The target is acetaldehyde dehydrogenase from Pseudomonadota.

Target sequence: MVKRVVATEASLALIERLKAKHGTALMFFQSAGCCDGSAPMCYLIGELSVGRYDILLGEIGGCQFYINQSHFEYWKNTQLIIDVTSGSGSTFSLEGPENVCFITRSRLFSDEEWRTLPLLA

Starting minibinder sequence: SIDAPRILRQNTALLRRAFGGQLSDEFFYRLMRALRESADAARSREEFLRLYRERLFELWREFGVSPRDAAELAEIVARAAQN

Predicted structure:
Amino acid sequence: MVKRVVATEASLALIERLKAKHGTALMFFQSAGCCDGSAPMCYLIGELSVGRYDILLGEIGGCQFYINQSHFEYWKNTQLIIDVTSGSGSTFSLEGPENVCFITRSRLFSDEEWRTLPLLA
Amino acid sequence: SIDAPRILRQNTALLRRAFGGQLSDEFFYRLMRALRESADAARSREEFLRLYRERLFELWREFGVSPRDAAELAEIVARAAQN
């Protein structure tokens, strides 16, 4: 079954380091950003409210991954591939002190994949 | 309607972690005022986000909030206001 969000081995490794440092109760939210600034953000569960307009897109590294419903409209035909790059990211995301940041890469779903994707709430 | 005190209370833990400790009373007051003024002026959620982002950029010079972090804070607040 194809997933709407997946993580690279580098992202999975970083998630394990964050869990060791902060505890296992982590979550992700895909920030809309400004212009091309959309980025996945990692929070402690409880720091960020998840509301009625937010969609659970999937799980990466055992952590729930959310996106806002209106932002999802721009991404719905793509698989989000969460990767890690060097450099500074947002102050709000937990990985910042590690001198790396999570990034979102994307690819279009094939027609076959698109037809088999599960519906989202 | 937008409940500024609730939104800031709900995000206090994140703000403390991101900005290195207890928010100053002045910074918290400025955030709350920016939220209320933007909410009173806006006729849509898109307009609210634009107005609040503009007011947060003014705080950037006074409290060292980067333009990137100001934009992210505005998005966090706008999402919380939807709830």
């Amino acid at each position: 079954m194809v997933k709407r969000v997946v993580a690279t081995e580098a992202s999975l490794a970083l998630i394990e380091r964050l869990k060791a440092k902060h505890g296992t109760a982590l979550m992700f939210f895909q920030s809309a950003g400004c212009c091309d600034g959309s980025a996945p953000m990692c929070y402690l569960i409880g720091e960020l409210s998840v509301g009625r307009y937010d969609i659970l897109l999937g799980e990466i590294g055992g952590c729930q991954f959310y996106i806002n419903q209106s932002h999802f409209e721009y991404w719905k035909n793509t698989q989000l591939i969460i990767d890690v790059t060097s450099g500074s990211g947002s102050t709000f995301s937990l990985e910042g002190p590690e001198n790396v940041c999570f990034i979102t890469r994307s690819r279009l779903f094939s027609d076959e994949e698109w037809r088999t994707l599960p519906l989202l709430a | 309607s937008i409940d500024a005190p609730r939104i800031l209370r709900q995000n206090t833990a994140l703000l403390r972690r991101a900005f290195g400790g207890q928010l100053s009373d002045e910074f918290f007051y400025r955030l709350m005022r920016a939220l209320r003024e933007s909410a009173d002026a806006a006729r849509s959620r898109e307009e609210f986000l634009r107005l609040y982002r503009e007011r947060l950029f003014e705080l950037w010079r006074e409290f060292g909030v980067s333009p990137r972090d100001a934009a992210e804070l505005a998005e966090i607040v706008a999402r919380a206001a939807q709830n």

Nothing here has been measured in the laboratory: the structures and all effects on binding are a model's predictions.

## Round 1: L14F+F19V+R68E+E75I

With L14F+F19V+R68E+E75I, predicted affinity falls sharply, and the starting design remains the incumbent. In its first helix, Leu14 lies against the target's Tyr43, Glu47 and Phe92, and Phe19 also meets that phenylalanine. In its fourth, Arg68 rests on target Gly89 and Ser90, while Glu75 hydrogen-bonds to target Ser31 and the backbone of Ala32. The variant cannot be placed reliably on the target. Reshaping the nonpolar surface around target Phe92 is a plausible cause, but no single mutation can be blamed.

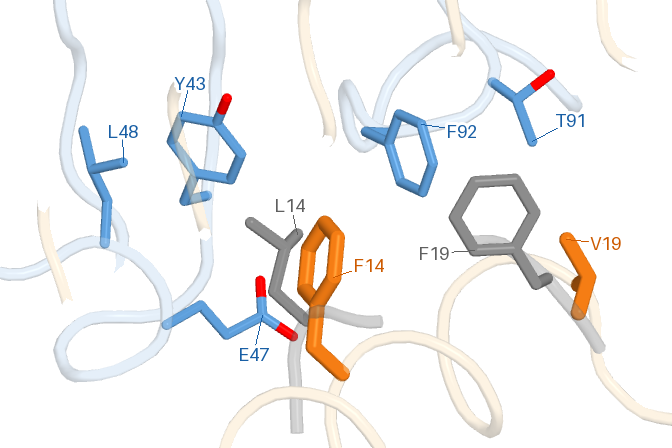
L14F and F19V, with old side chains in gray, new ones in orange, and target residues including Tyr43, Glu47 and Phe92 in blue. The close-ups each come from a single predicted structure, whose polar contacts are dashed; a bond that most other predictions lack is treated as absent in the text.

## Round 2: R17V

The R17V variant is predicted to bind far more weakly and is discarded. The incumbent's Arg17, on helix 1, forms a salt bridge with target Glu47, donates a hydrogen bond to the backbone of target Phe92 and leans on nearby Leu94. Arginine can do all this because it carries a charged group on a long aliphatic stem. Valine has neither the reach nor the charge, which probably explains why no convincing complex emerges.

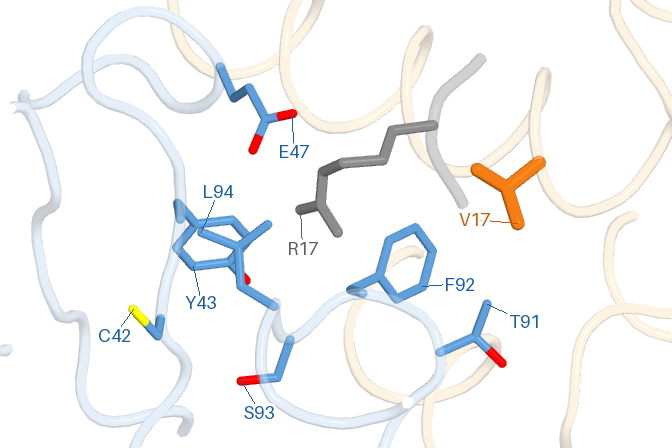
R17V, overlaid on the incumbent's pose, beside target Glu47, Phe92 and Leu94.

## Round 3: I76V+R79P

I76V+R79P is expected to reduce affinity greatly, so the incumbent stands. On binder helix 4, Ile76 touches target Leu48, while Arg79 lies on target Phe29, hydrogen-bonds to the Ser49 backbone and pairs with Asp54. The variant's binding mode is uncertain. Valine shortens a hydrophobic side chain, and proline, lacking an amide hydrogen, may distort the helix itself.

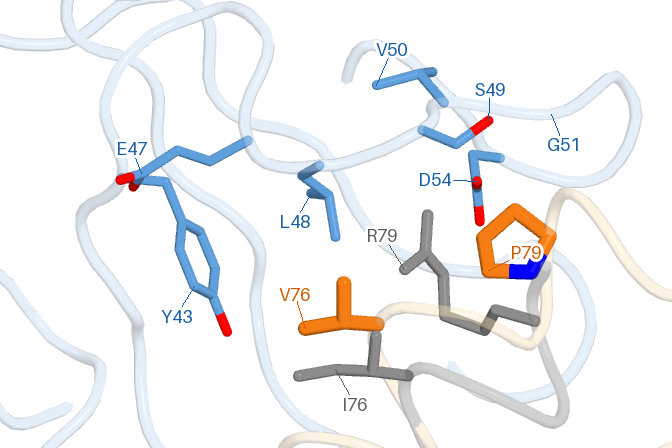
R79P and I76V near target Leu48, Ser49 and Asp54.

## Round 4: A18G

Predicted affinity decreases with A18G, which is not kept. The methyl group of Ala18, on binder helix 1, fits against target Thr91 and Phe92, whereas glycine only grazes the threonine. A new contact between binder Arg79 and target Leu48 does not make up the difference. Even this small piece of nonpolar surface appears useful, although glycine's tendency to loosen helices may also contribute.

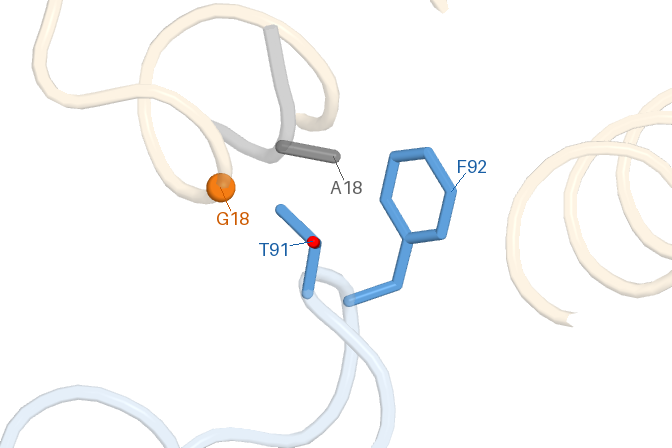
A18G beside target Thr91 and Phe92.

## Round 5: L14I

The L14I variant is a much poorer predicted binder and is set aside. The incumbent's Leu14 nestles among target Tyr43, Glu47 and Phe92; with isoleucine, the model finds no dependable arrangement. The two side chains are isomers, but isoleucine branches closer to the backbone. This suggests that the site selects for shape as well as hydrophobicity.

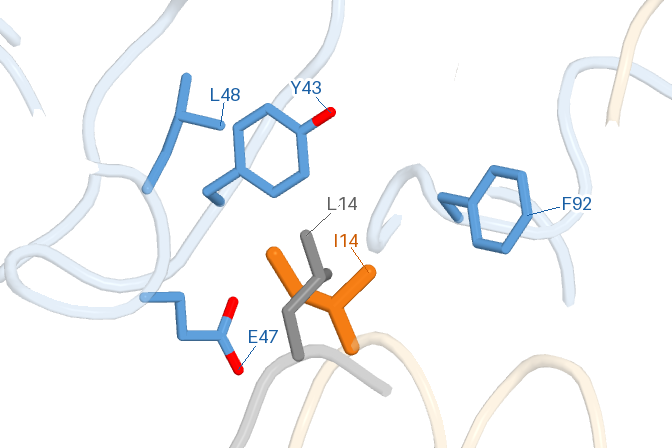
L14I among target Tyr43, Glu47, Leu48 and Phe92.

## Round 6: A13S+R68L+L73E+E75Q

A13S+R68L+L73E+E75Q brings a large fall in predicted affinity, leaving the incumbent in place. Binder Ala13 hardly reaches target Glu47, but Arg68 and Glu75 engage the target around Ser90 and Ser31, respectively, and Leu73 presses on the target's Phe92 from helix 4. Putting a carboxylate against that aromatic ring would probably carry a desolvation cost. With four mutations and no trustworthy structure, this remains a conjecture.

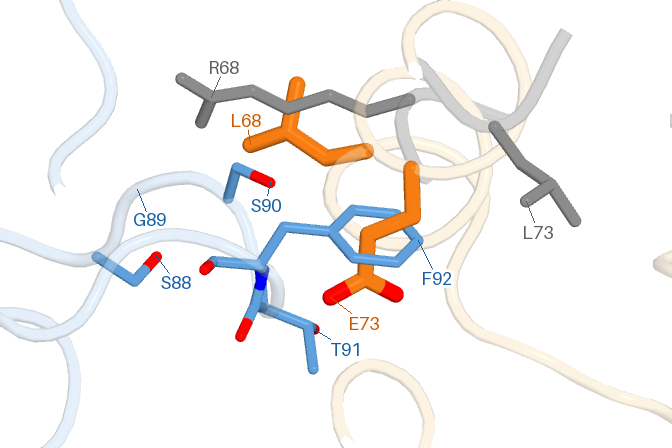
R68L and L73E, overlaid on the incumbent's pose, along the target loop from Ser88 to Phe92.

## Round 7: R17V+A18I+D69R+I76F

The combination R17V+A18I+D69R+I76F is predicted to bind much more weakly and is dropped. Its position on the target is unresolved, as it is with R17V alone. It also replaces binder Asp69, which hydrogen-bonds to target Ser90 and Thr91 from helix 4, with a longer residue of opposite charge. Added bulk at binder positions 18 and 76 might crowd target Phe92 and Leu48, but R17V could account for the loss by itself.

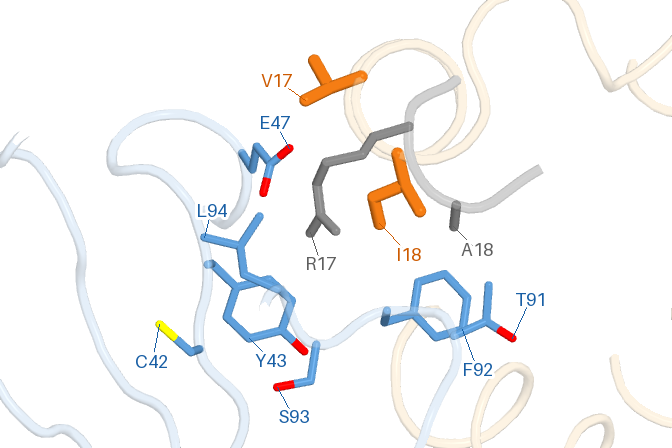
R17V and A18I, superposed on the incumbent's pose, near target Glu47, Thr91, Phe92 and Leu94.

## Round 8: A18L+R68Q+E72S+I76L

For A18L+R68Q+E72S+I76L, predicted affinity decreases steeply, and none of the mutations is retained. The incumbent's Glu72 extends from helix 4 to hydrogen-bond with target Ser31 and Tyr43, its stem lying against Met41 and Phe92. Serine is probably too short to span that distance, and leucine may overfill the space held by binder Ala18. The variant yields no reliable complex in which to check either idea.

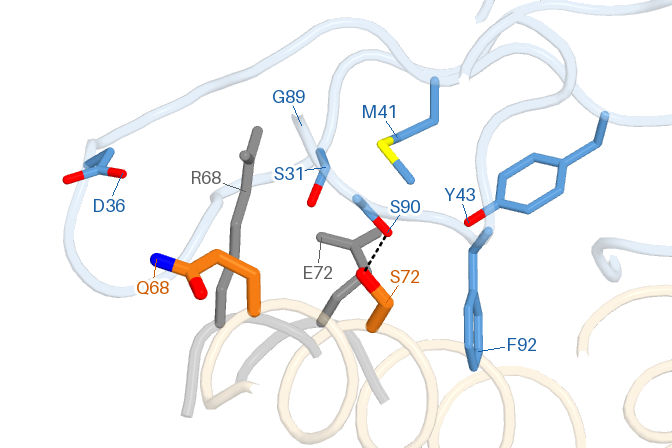
E72S and R68Q with target residues including Ser31, Tyr43, Ser90 and Phe92.

## Round 9: R45Y

Predicted affinity rises with R45Y, and this variant becomes the incumbent. Position 45 lies on binder helix 3, where neither arginine nor tyrosine makes a lasting contact with the target. The differences appear elsewhere: binder Gln10 gains hydrogen bonds to target Ser49 and the backbones of Gly46 and Glu47, while binder Arg17 loses its packing against Glu47. An indirect effect on the helical bundle is possible, but the contacts do not show how the gain arises.

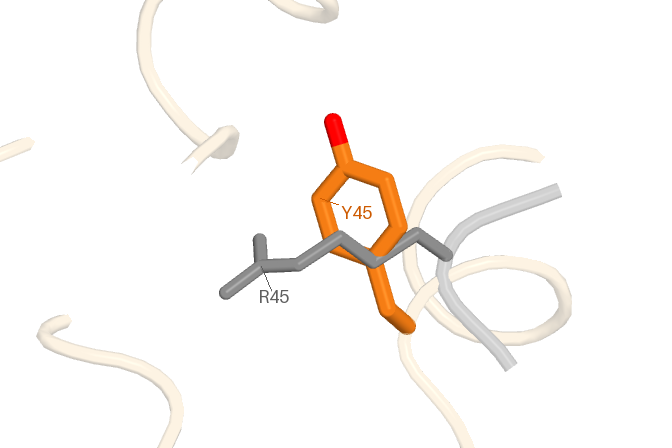
R45Y, with the earlier binder overlaid on the new pose and no target residue near enough to draw.

## Round 10: R79L+N83Q

R79L+N83Q leaves predicted affinity essentially unchanged, so the R45Y design remains the incumbent. Binder Leu79 gives up arginine's salt bridge to target Asp54 and its hydrogen bond to the Ser49 backbone, and sits against target Phe29 and Asn68. At the binder's C terminus, where Asn83 has no stable partner, Gln83 takes over the bond to target Ser49 and touches Gly51. Binder Gln10 meanwhile loses its bonds to the target backbone. Gains and losses seem to cancel, and the salt bridge is dispensable in this setting.

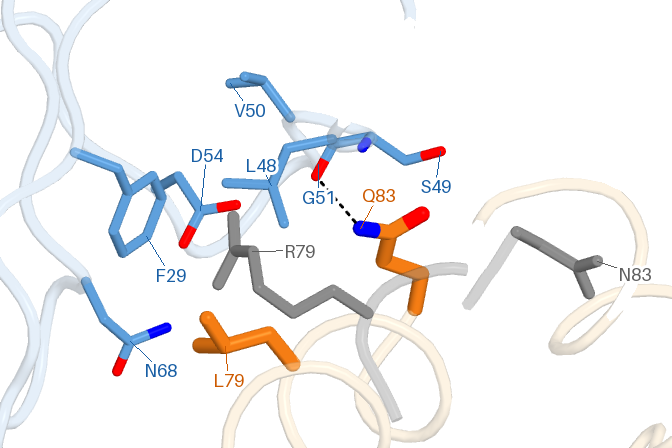
R79L and N83Q near target Phe29, Ser49, Gly51, Asp54 and Asn68.

## Round 11: L14F+R68Q+D69F+A80Q

L14F+R68Q+D69F+A80Q makes a far poorer predicted binder and is rejected. No well-defined complex is found, so only the old contacts offer clues. Phenylalanine may be too large for the niche that binder Leu14 occupies beside target Tyr43, and at position 69 it cannot reproduce aspartate's hydrogen bonds to target Ser90 and Thr91. Binder Ala80 only brushes target Ser49, and the effect of enlarging it is unknown.

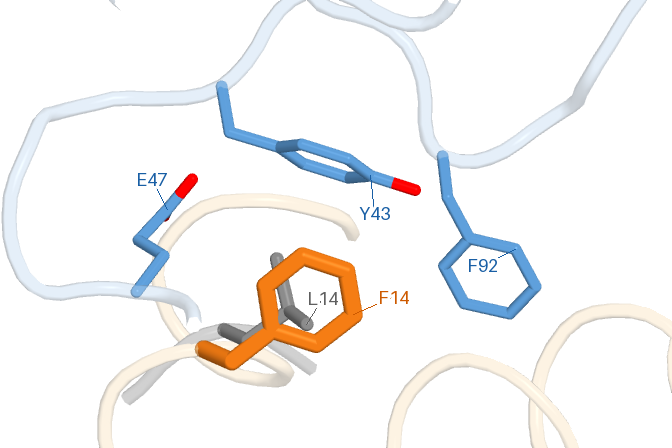
L14F beside target Tyr43, Glu47 and Phe92.

## Round 12: Q10H+F19H+D69F+R79V

Q10H+F19H+D69F+R79V is expected to reduce affinity severely, and the incumbent is unchanged. The mutations replace the hydrogen-bonding side chains of binder Gln10 and Arg79, both near target Ser49, and of binder Asp69. They also put a more polar ring where binder Phe19 covers target Thr91 and Phe92. The variant has no clear docking position, and the damage may well be spread over several sites.

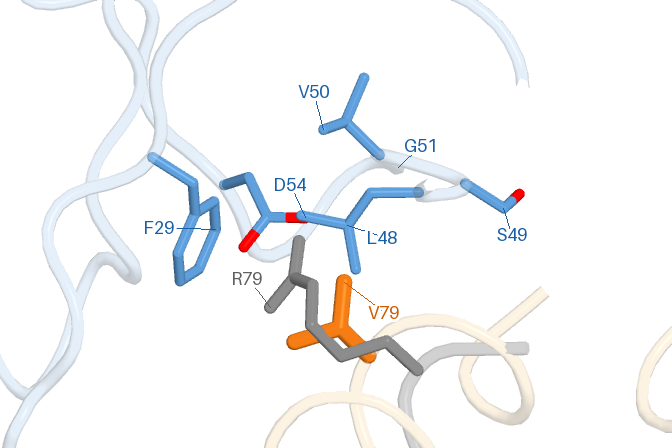
R79V near target Phe29, Leu48, Ser49 and Asp54.

## Round 13: F19R+W60A+V65I+D69V

Predicted affinity falls far below the incumbent's with F19R+W60A+V65I+D69V, which goes no further. In the incumbent, Phe19 and the helix 3 residue Trp60 both touch target Phe92; neither Arg19 nor Ala60 keeps a steady hold on the target. Binder Val69 merely skims target Thr91 and Phe92, without aspartate's hydrogen bonds, and binder Gln10 loses its bonds too. Loop position 65 has no persistent contact in either form. The likeliest reading is that the mutations together dismantle the pocket that receives target Phe92.

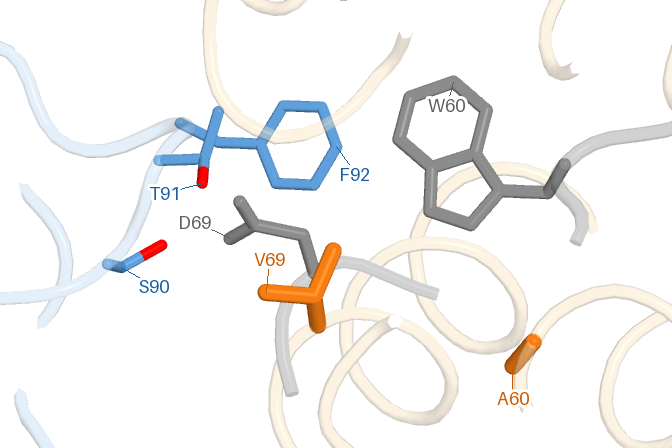
D69V and W60A beside target Ser90, Thr91 and Phe92.

## Round 14: P67E+E75M+R79L+N83Q

The P67E+E75M+R79L+N83Q variant is predicted to bind more tightly and takes over as incumbent. Binder Met75 exchanges glutamate's hydrogen bond to target Ser31 for packing against Phe29, Ser31 and Leu48. Binder Leu79 joins it on that largely nonpolar patch, and Gln83 again bonds to the target's Ser49 backbone. Near the start of helix 4, Pro67 scarcely meets target Cys34, whereas Glu67 rests on target Cys35. Binder Arg68 now reaches target Asp36, though Gln10 loses its hydrogen bonds.

Since R79L+N83Q is neutral in round 10, the gain presumably involves P67E, E75M or both, perhaps in cooperation with that pair.

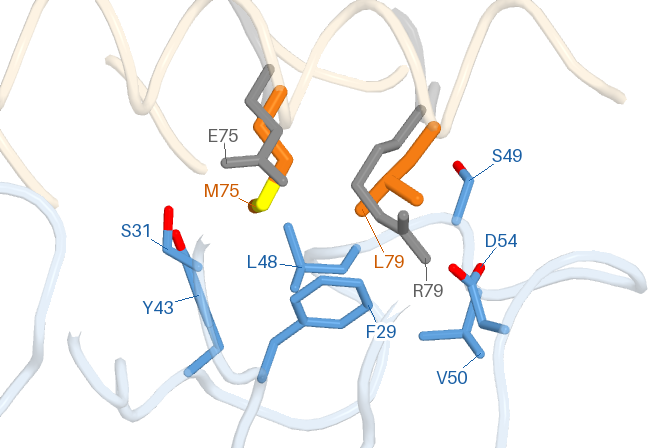
R79L and E75M with target Phe29, Ser31, Leu48 and Ser49.

## Round 15: L15V+E67F+D69L+E72K

With L15V+E67F+D69L+E72K, predicted affinity decreases greatly, and the round 14 design is retained. Its Leu15 and Glu72 both touch target Phe92, and the carboxylates of its Asp69 and Glu72 accept hydrogen bonds from target Ser90, Thr91, Ser31 and Tyr43. Neither a leucine nor a lysine side chain can accept such bonds. That may be why the model cannot settle on a complex, although the other two mutations could share the responsibility.

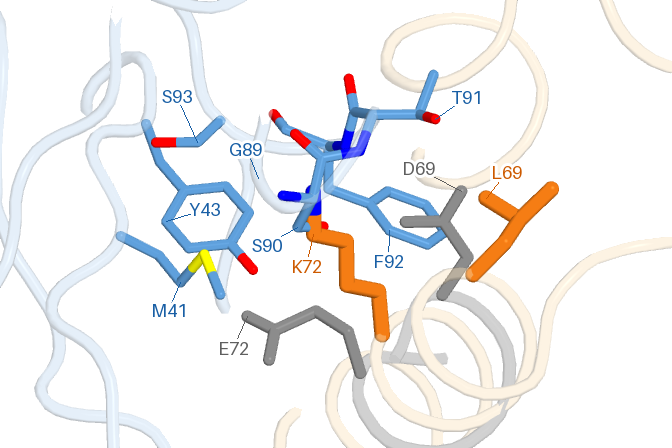
E72K and D69L, overlaid on the incumbent's pose, near target Tyr43, Ser90, Thr91 and Phe92.

## Round 16: Y52F+M75E

Y52F+M75E is expected to enhance affinity, and both mutations are adopted. Binder position 75 returns to glutamate, leaving target Phe29 and Leu48 to lie against Ser31 and Ala32 and hydrogen-bond to the backbones of Ala32 and Gly33. Exposed backbone amides in a loop are natural partners for a carboxylate. Binder Gln10 regains its bond to target Ser49, and binder Glu72 replaces Asp69 as the partner of target Ser90.

Position 52, on binder helix 3, makes no sustained target contact before or after, but round 9 shows that such positions can matter, so the credit cannot be assigned. Methionine at 75 is evidently not required.

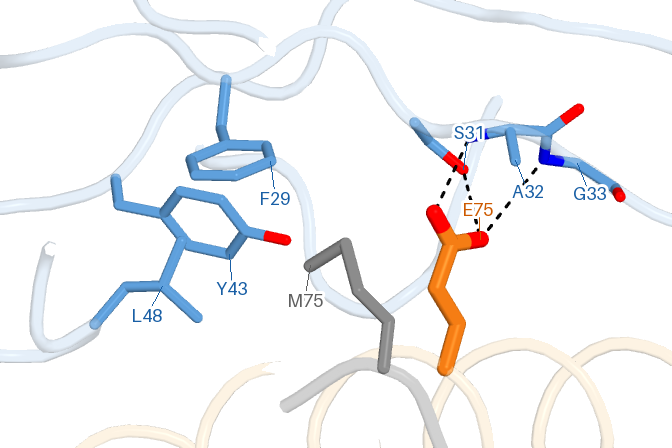
M75E near target Phe29, Ser31, Ala32 and Gly33.

## The resulting design

The round 16 design is the best overall and a far better predicted binder than the start, with a confidently modelled interface. It carries R45Y+Y52F+P67E+R79L+N83Q.

Final sequence: SIDAPRILRQNTALLRRAFGGQLSDEFFYRLMRALRESADAARSYEEFLRLFRERLFELWREFGVSERDAAELAEIVALAAQQ

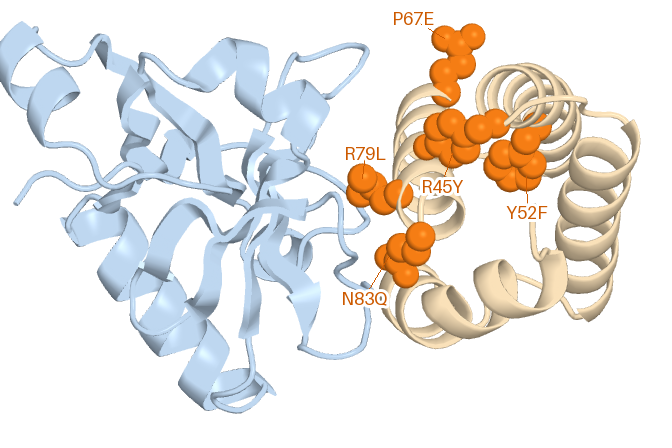
The final complex, with the target in pale blue, the binder in pale orange and side chains that differ from the start as orange spheres.

## What the target wants

The predictions favor a close-fitting nonpolar pocket for target Phe92, lined by binder Leu14, Leu15, Ala18, Phe19, Leu73 and Ile76. Single mutations give the firmest evidence, all on helix 1: leucine is preferred to isoleucine at 14, alanine to glycine at 18, and arginine, which bridges to target Glu47, to valine at 17.

Along helix 4, the favored design has carboxylates at 69, 72 and 75, facing target Thr91, Ser90 and the backbone of Ala32 and Gly33. Every variant altered at 69 or 72 is a much poorer predicted binder, though each also carries other mutations. The periphery is more tolerant: binder position 75 also accepts methionine, and leucine at 79, against target Phe29, serves as well as arginine when accompanied by Gln83. Binder Tyr45 raises predicted affinity without a steady target contact, while Phe52 and Glu67 are supported only in combination.

The predictions argue against adding bulk, charge or β-branching to the pocket around target Phe92, stripping out its aromatic lining, removing the neighboring carboxylates, or placing proline late in helix 4, with the caution that most of these changes appear only alongside others.